The target is a thioredoxin domain-containing protein from Clostridium, with this sequence: MEEIKNINYIENTIRDNSMVLIYFSSNEKCNVCTTLKDKVNVIGEKYNIKVFNVNIDNFKEASGRYNIFTVPTTLFYIEGKEILREGRYTSLMEFEEKIKRYCDLYGDISK

Its binding site takes in a stretch of beta strands, the neighbouring loops and the C-terminal helix. An 82-residue helical minibinder lies across it, starting from this sequence: PSRRTRMVRHALEVIRSQMELLRSLIRRLQAMKRAGASGGIDAKIRAHQRALRGAERDARVTARRLARSRADDLRNGANPDN

Computed backbone of the complex, before any changes:
């Protein structure tokens, strides 16, 4: 999972990928962020979705720009638009089920 | 506006993006059906139509929450714009 430290790069990642996951984390404010980071990375690998990390400890601008009120928060973008967001809620099964539905739907219409 | 109001407003924006995406994808599935696609296309269309109706309900609930949160901001003087 590549870490992004620049707002323009985040915007480029959202623009340049049909689907992308962005994982917002903090070393200072989030004890579980390392464990959840690994789980989000597994989802990205399973569905072939690029995953990027944004650590907010030294990057408060990103928190404001993307309306990150708590960490961890995972954003799912499709075609440049935020479609899902999962906050401190720890049930990644429900989040993954939603991602799978969008992946299946896009697979159906591209056939 | 208060932090709560900003969070609820953003949640509504996300739900509206889901609705727009679902409407677009349902239209494409319906076009595929008209062109002769099979393999459970009707069930797929129905499943996504259910998801859209769910998102529409969530948008209505969230819009009511937003209105209440804005009213609370005015009563509590928690509006940073004024």
């Amino acid at each position: 999972m590549e870490e992004i430290k620049n707002i323009n790069y985040i915007e480029n990642t959202i623009r340049d990928n049909s689907m992308v996951l962005i994982y917002f984390s903090s070393n200072e404010k989030c004890n579980v962020c390392t464990t959840l980071k690994d789980k989000v990375n597994v989802i990205g690998e399973k569905y072939n979705i690029k995953v990027f990390n944004v650590n907010i400890d030294n990057f408060k601008e990103a928190s404001g720009r993307y309306n990150i009120f708590t960490v961890p928060t995972t954003l799912f973008y499709i075609e440049g638009k935020e479609i899902l967001r999962e906050g401190r809620y720890t049930s990644l099964m429900e989040f993954e089920e939603k991602i799978k539905r969008y992946c299946d739907l896009y697979g159906d219409i591209s056939k | 506006p208060s932090r709560r109001t900003r969070m609820v407003r953003h949640a509504l924006e996300v739900i509206r993006s889901q609705m727009e995406l679902l409407r677009s994808l349902i239209r494409r599935l319906q076009a595929m059906k008209r062109a002769g696609a099979s393999g459970g296309i009707d069930a797929k269309i129905r499943a996504h139509q259910r998801a859209l109706r769910g998102a529409e309900r969530d948008a209505r609930v969230t819009a009511r929450r937003l209105a209440r949160s804005r009213a609370d901001d005015l009563r509590n003087g928690a509006n940073p714009d004024n």

The binder's first helix supplies most of the interface. At one end, its Arg3, Arg6 and Met7 gather around target Phe69. In the middle, binder Leu21 meets a hydrophobic patch formed by target Ile78, Ile83, Tyr102 and Tyr106. Farther along, both binder helices face target Leu105, Asp108 and Ile109. All structures and binding effects described here are computed predictions, and experiments might show something different. Each design is made from the parent sequence, meaning the best one so far, and is compared with it.

The first design combines Leu22 to Met with Arg28 to Leu, and in terms of predicted binding it is a large step backward. In the parent, binder Leu22 only grazes target Tyr102, while binder Arg28 rests against target Ile109. The variant cannot be placed reliably on the target, so its new contacts are unknown, and neither substitution can be blamed alone.

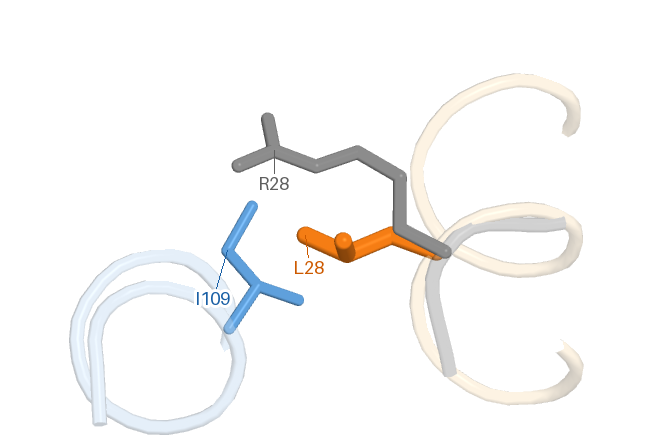
Arg28 to Leu near target Ile109, overlaid on the parent's pose, with the old side chain gray, the new one orange and the target blue. These views use one predicted model apiece and draw its polar contacts as dashes; a bond that most other predictions lack is treated as absent in the text.

Introduced into the binder, Leu21 to Thr gives a modelled affinity that is severely compromised. Leucine reaches all four residues of the target's central patch, whereas the threonine design finds no dependable binding position. A shorter, partly polar side chain probably leaves that hydrophobic surface poorly covered.

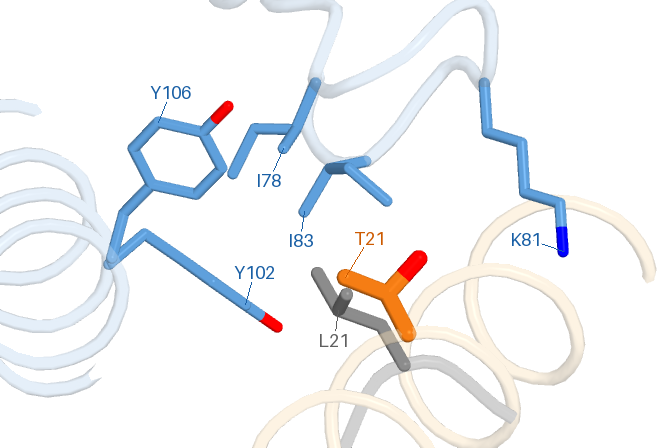
Leu21 to Thr among target Ile78, Lys81, Ile83, Tyr102 and Tyr106.

Asp72 to Ala, assessed against the target, shows essentially no change in predicted affinity. This position on the binder's second helix makes no lasting target contact with either side chain. Binder Leu21 loses touch with target Tyr106, at no apparent cost here, and the parent sequence is kept.

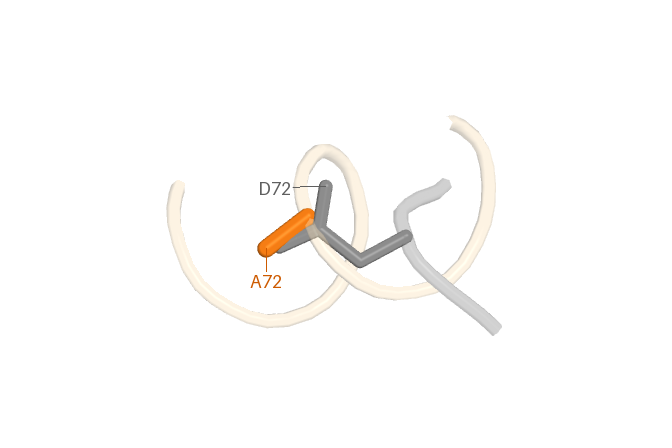
Asp72 to Ala, with no target residue near enough to be drawn.

For computed binding, Leu21 to Phe together with Leu25 to Glu is a major setback. In the parent, binder Leu21 occupies the central patch and Leu25 lies against target Leu105 and Tyr106. The variant yields no trustworthy complex. A bulkier ring or a charge on a nonpolar surface could each be responsible, and this design alone cannot separate them.

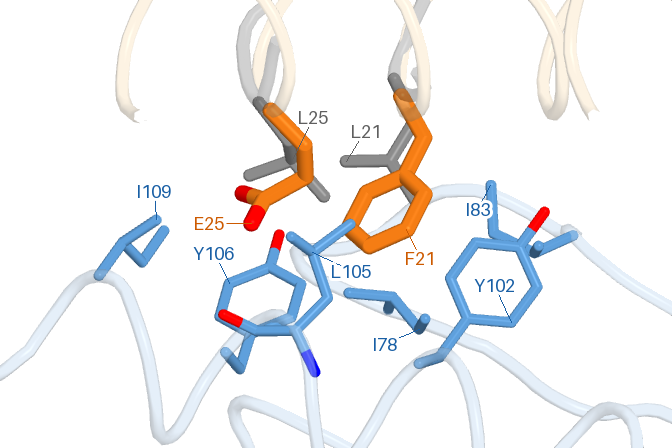
Leu21 to Phe and Leu25 to Glu, overlaid on the parent's pose, with target Ile78, Ile83, Tyr102, Leu105, Tyr106 and Ile109.

Placed in the binder, Leu21 to Met gives a lower expected affinity. Methionine still touches target Ile78, Ile83 and Tyr102 but misses Tyr106. Binder Leu25 also loses target Tyr106, and binder Met32 parts from target Ile109. Hydrophobicity alone seems insufficient, perhaps because a flexible chain supports the surrounding packing less firmly.

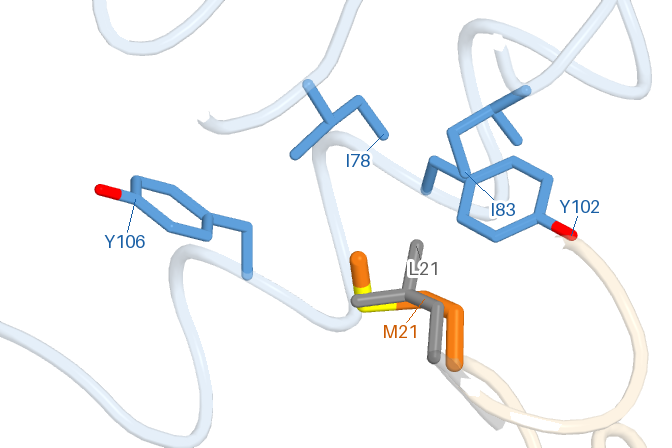
Leu21 to Met with target Ile78, Ile83, Tyr102 and Tyr106.

The design with Arg28 to Met and Lys44 to Tyr registers a large loss in predicted affinity. Binder Arg28 originally leans on target Ile109, and binder Lys44, on the second helix, forms a salt bridge with target Asp108. No convincing bound arrangement remains. Removing two positive charges near an acidic residue may be the cause, though their shares are unknown.

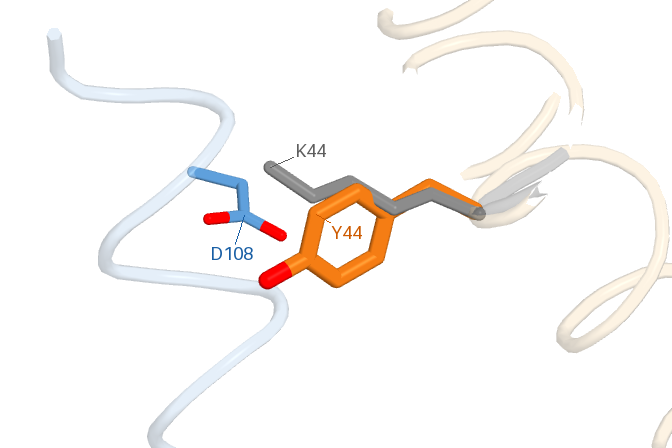
Lys44 to Tyr beside target Asp108, overlaid on the parent's pose.

In terms of modelled binding, Glu20 to Trp with Arg28 to Tyr falls far below the parent sequence. The pair removes binder Glu20's salt bridge to target Lys81 and replaces the arginine lying on target Ile109. With two charged side chains turned into bulky aromatics, the binder has no well-defined placement, and either change could account for that.

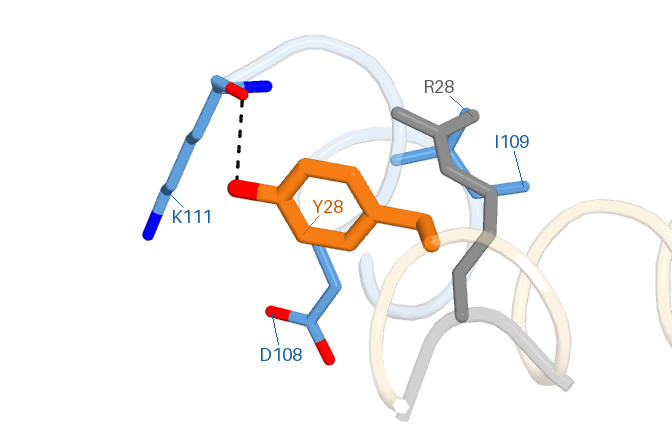
Arg28 to Tyr with target Asp108, Ile109 and Lys111.

Introduced alone, Leu21 to Phe gives a predicted affinity that is greatly improved. The ring touches the same target residues as leucine (Ile78, Ile83, Tyr102 and Tyr106), but its broad, rigid face probably fills the patch better and suits the two tyrosines. Elsewhere, binder Ser17 and His48 gain hydrogen bonds to the backbone of target Glu82 and Leu105, respectively, and binder Gln18 reaches target Tyr102. Binder Lys44 loses its salt bridge to target Asp108 but stays in contact.

This design becomes the parent sequence. It also points to Leu25 to Glu as the harmful half of the earlier pair, showing how one substitution can mask the benefit of another.

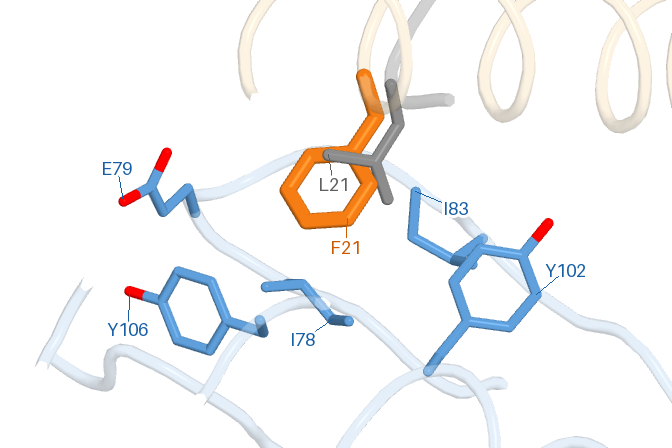
Leu21 to Phe among target Ile78, Glu79, Ile83, Tyr102 and Tyr106.

His10 to Asn with Glu56 to Gln, assessed against the target, brings a gain in computed affinity. In the current parent, binder His10 hydrogen-bonds to target Glu82 and Arg85. The smaller asparagine keeps the bond to Arg85, gives up Glu82 and settles against Asn67 and Phe69 in the target's loop. Binder position 56 has no steady contact before or after, so position 10 is the likelier source, although neither change is tested alone. Both are carried into the new parent sequence.

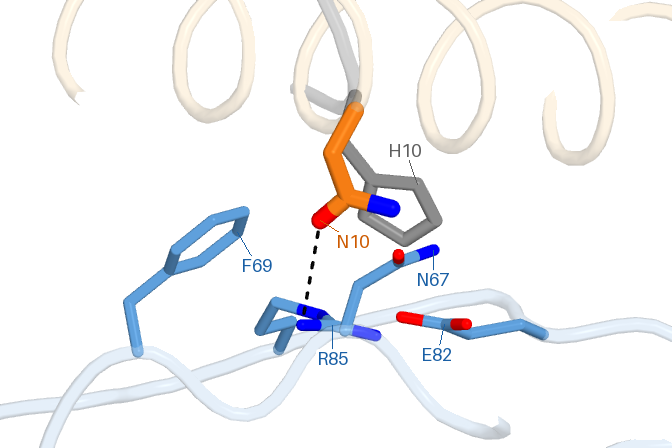
His10 to Asn with target Asn67, Phe69, Glu82 and Arg85.

As far as predicted binding goes, Lys44 to Gln is a long step backward. The binder's lysine lies against target Asp108, and with neutral glutamine no reliable complex emerges. Even without a salt bridge, a positive charge near that aspartate may matter.

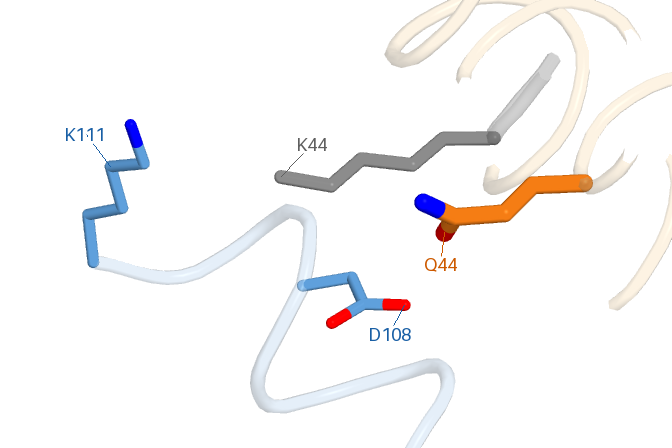
Lys44 to Gln near target Asp108 and Lys111.

Made together, Leu22 to Ala and Lys44 to Arg give a sharply reduced modelled affinity. Arginine forms a salt bridge with target Asp108, but alanine loses the contact that leucine has with target Tyr102. Three other links in the parent also disappear: binder Arg3's hydrogen bond to target Phe69, binder Leu25's contact with target Tyr106, and binder Arg28's salt bridge to target Glu79. The new ion pair apparently cannot offset these losses, which either substitution might cause.

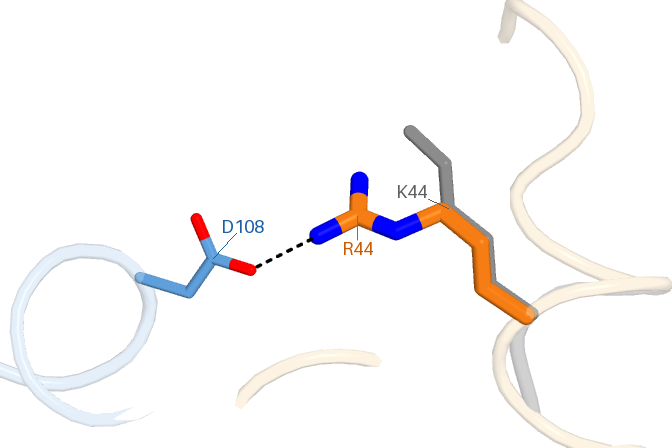
Lys44 to Arg beside target Asp108, with the parent overlaid on the new pose.

The Arg3 to Leu design shows about the same predicted affinity as its parent. Near the start of the binder's first helix, leucine keeps arginine's contact with target Phe69 but cannot hydrogen-bond to its backbone. That bond seems dispensable as long as the packing remains. The parent sequence retains Arg3.

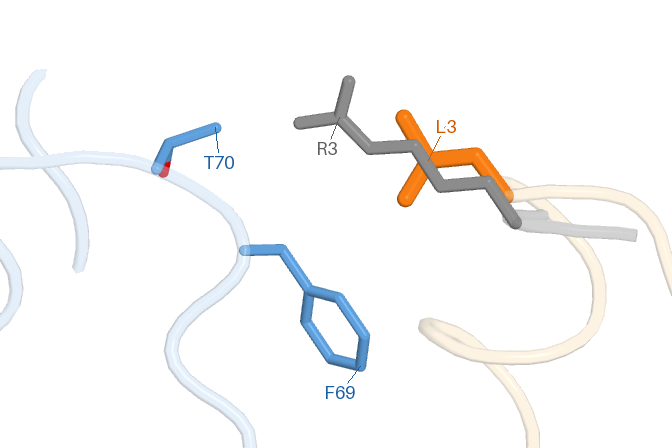
Arg3 to Leu with target Phe69 and Thr70.

In terms of expected binding, Gln18 to Trp with Met32 to Glu is a step down. Binder Gln18 touches target Ile83 and Tyr102 and hydrogen-bonds to the Ile83 backbone. Tryptophan gives up that bond while adding target Leu105, Tyr106 and Ile109, and glutamate loses methionine's hold on Ile109. The binder also sits differently on the target, so the wider reach of tryptophan belongs to a rearranged interface, and the loss cannot be assigned to one substitution.

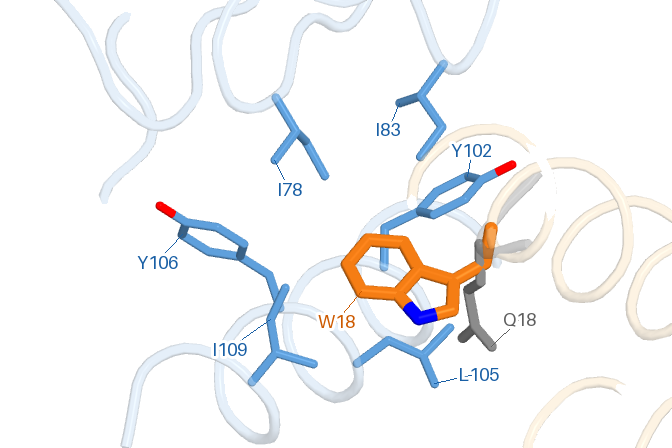
Gln18 to Trp with target Ile78, Ile83, Tyr102, Leu105, Tyr106 and Ile109, the parent overlaid on the new pose.

Introduced into the binder, Phe21 to Thr leaves the computed affinity badly compromised. The ring that spans the target's central patch is gone, and no credible placement is found. This echoes the earlier threonine result and suggests that the present parent still depends on a large hydrophobic anchor.

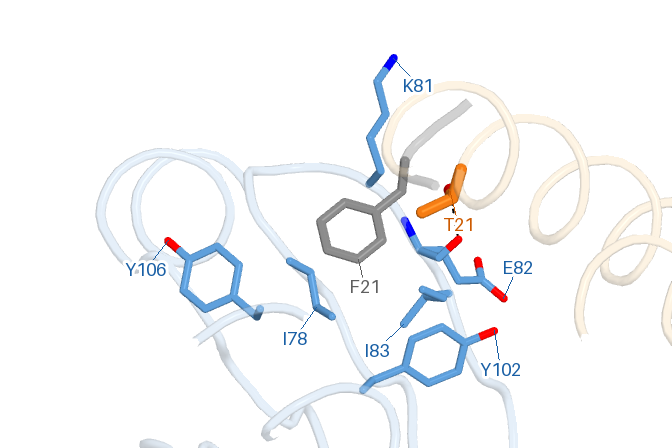
Phe21 to Thr among target Ile78, Lys81, Glu82, Ile83, Tyr102 and Tyr106.

Arg28 to Tyr, evaluated on its own, produces a large loss in predicted affinity. In this parent, binder Arg28 both pairs with target Glu79 and lies along target Ile109. Tyrosine could offer a packing surface but no positive charge, which may explain why the variant's position on the target becomes uncertain.

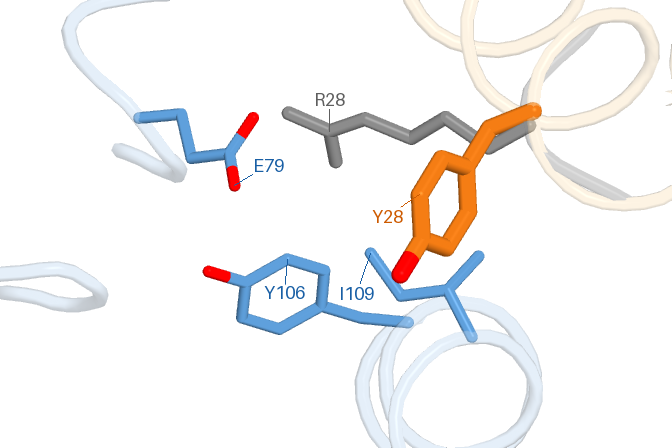
Arg28 to Tyr, overlaid on the parent's pose, with target Glu79, Tyr106 and Ile109.

For modelled binding, Lys44 to Glu is a major step backward. The binder adopts a different pose, in which position 44 leaves target Asp108 to form a salt bridge with target Arg101 and a hydrogen bond with Tyr102. Repulsion between the glutamate and Asp108 plausibly drives the shift, and the new partners do not appear to compensate.

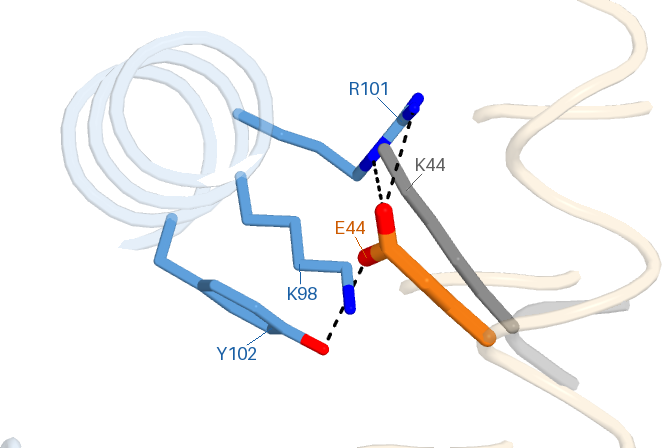
Lys44 to Glu with target Lys98, Arg101 and Tyr102, the parent overlaid on the new pose.

Placed in the binder, Lys44 to Asn gives a much weaker predicted affinity. A short, neutral amide replaces the long lysine that reaches target Asp108, and the complex can no longer be modelled with confidence. As with glutamine, the missing charge and shorter reach are likely reasons.

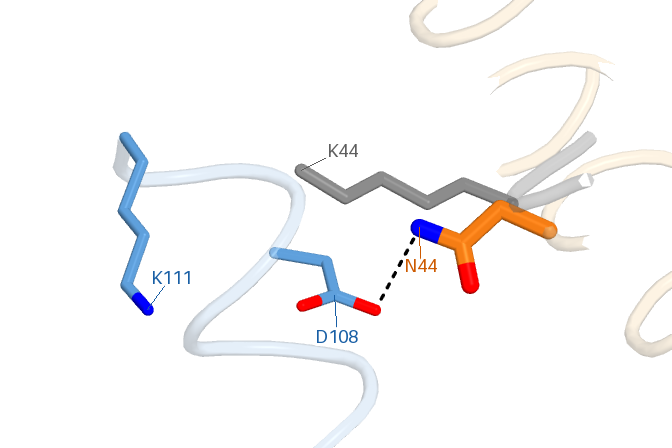
Lys44 to Asn near target Asp108 and Lys111.

Asn10 to Ser, assessed against the target, shows no real change in computed affinity. Binder Asn10 contacts target Asn67 and Phe69 and hydrogen-bonds to Arg85, whereas serine merely brushes all three. Binder Val14 gains a contact with target Leu84, which might compensate, though the contacts do not fully explain the tie. The substitution is not carried forward.

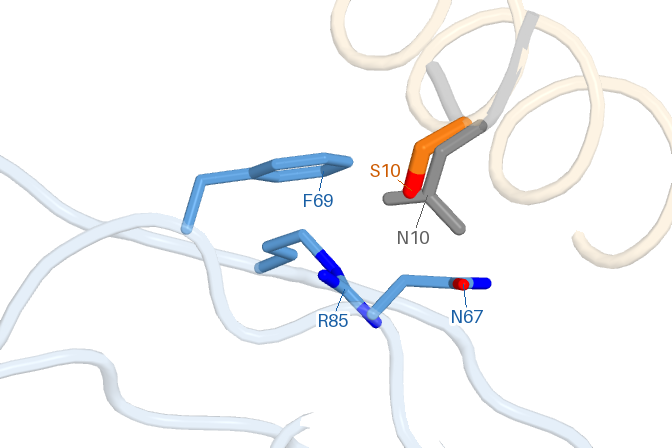
Asn10 to Ser with target Asn67, Phe69 and Arg85.

The best design overall carries His10 to Asn, Leu21 to Phe and Glu56 to Gln. It has a confidently modelled interface and is predicted to bind far better than the starting design. Its sequence is: PSRRTRMVRNALEVIRSQMEFLRSLIRRLQAMKRAGASGGIDAKIRAHQRALRGAQRDARVTARRLARSRADDLRNGANPDN

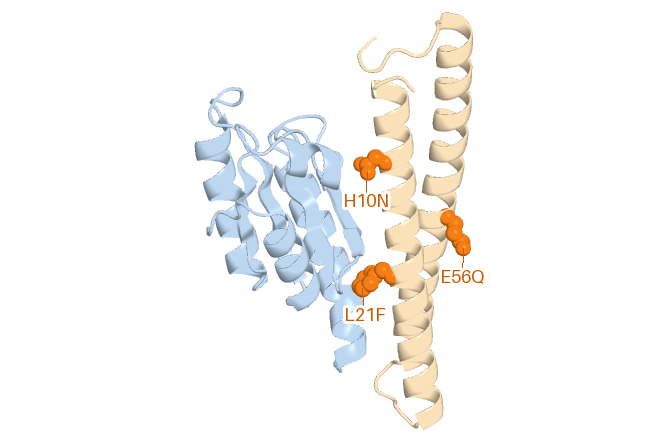
The whole final complex, with the target pale blue, the binder pale orange and the side chains that differ from the start as orange spheres.

Against this target, the predictions favor a binder built around a large hydrophobic side chain at position 21, facing target Ile78, Ile83, Tyr102 and Tyr106. Phenylalanine does best among those tried, followed by leucine, while methionine is poorer and threonine much poorer. Binder Leu22, Leu25, Leu29 and Met32 extend this nonpolar face along the target's C-terminal helix, and Ser17, Gln18 and His48 add hydrogen bonds to the target's backbone. The case for keeping Gln18, Leu22, Leu25 and Met32 rests on paired substitutions and is strongest for Leu25.

Beside that core, the predictions favor arginine at binder position 28, near target Glu79, and lysine at position 44, near target Asp108. The end facing target Phe69 is more forgiving, accepting asparagine or serine at binder position 10 and arginine or leucine at position 3. The changes to avoid are a small polar residue at position 21, an acidic residue on the nonpolar face, tyrosine in place of Arg28, and a neutral or negative replacement for Lys44.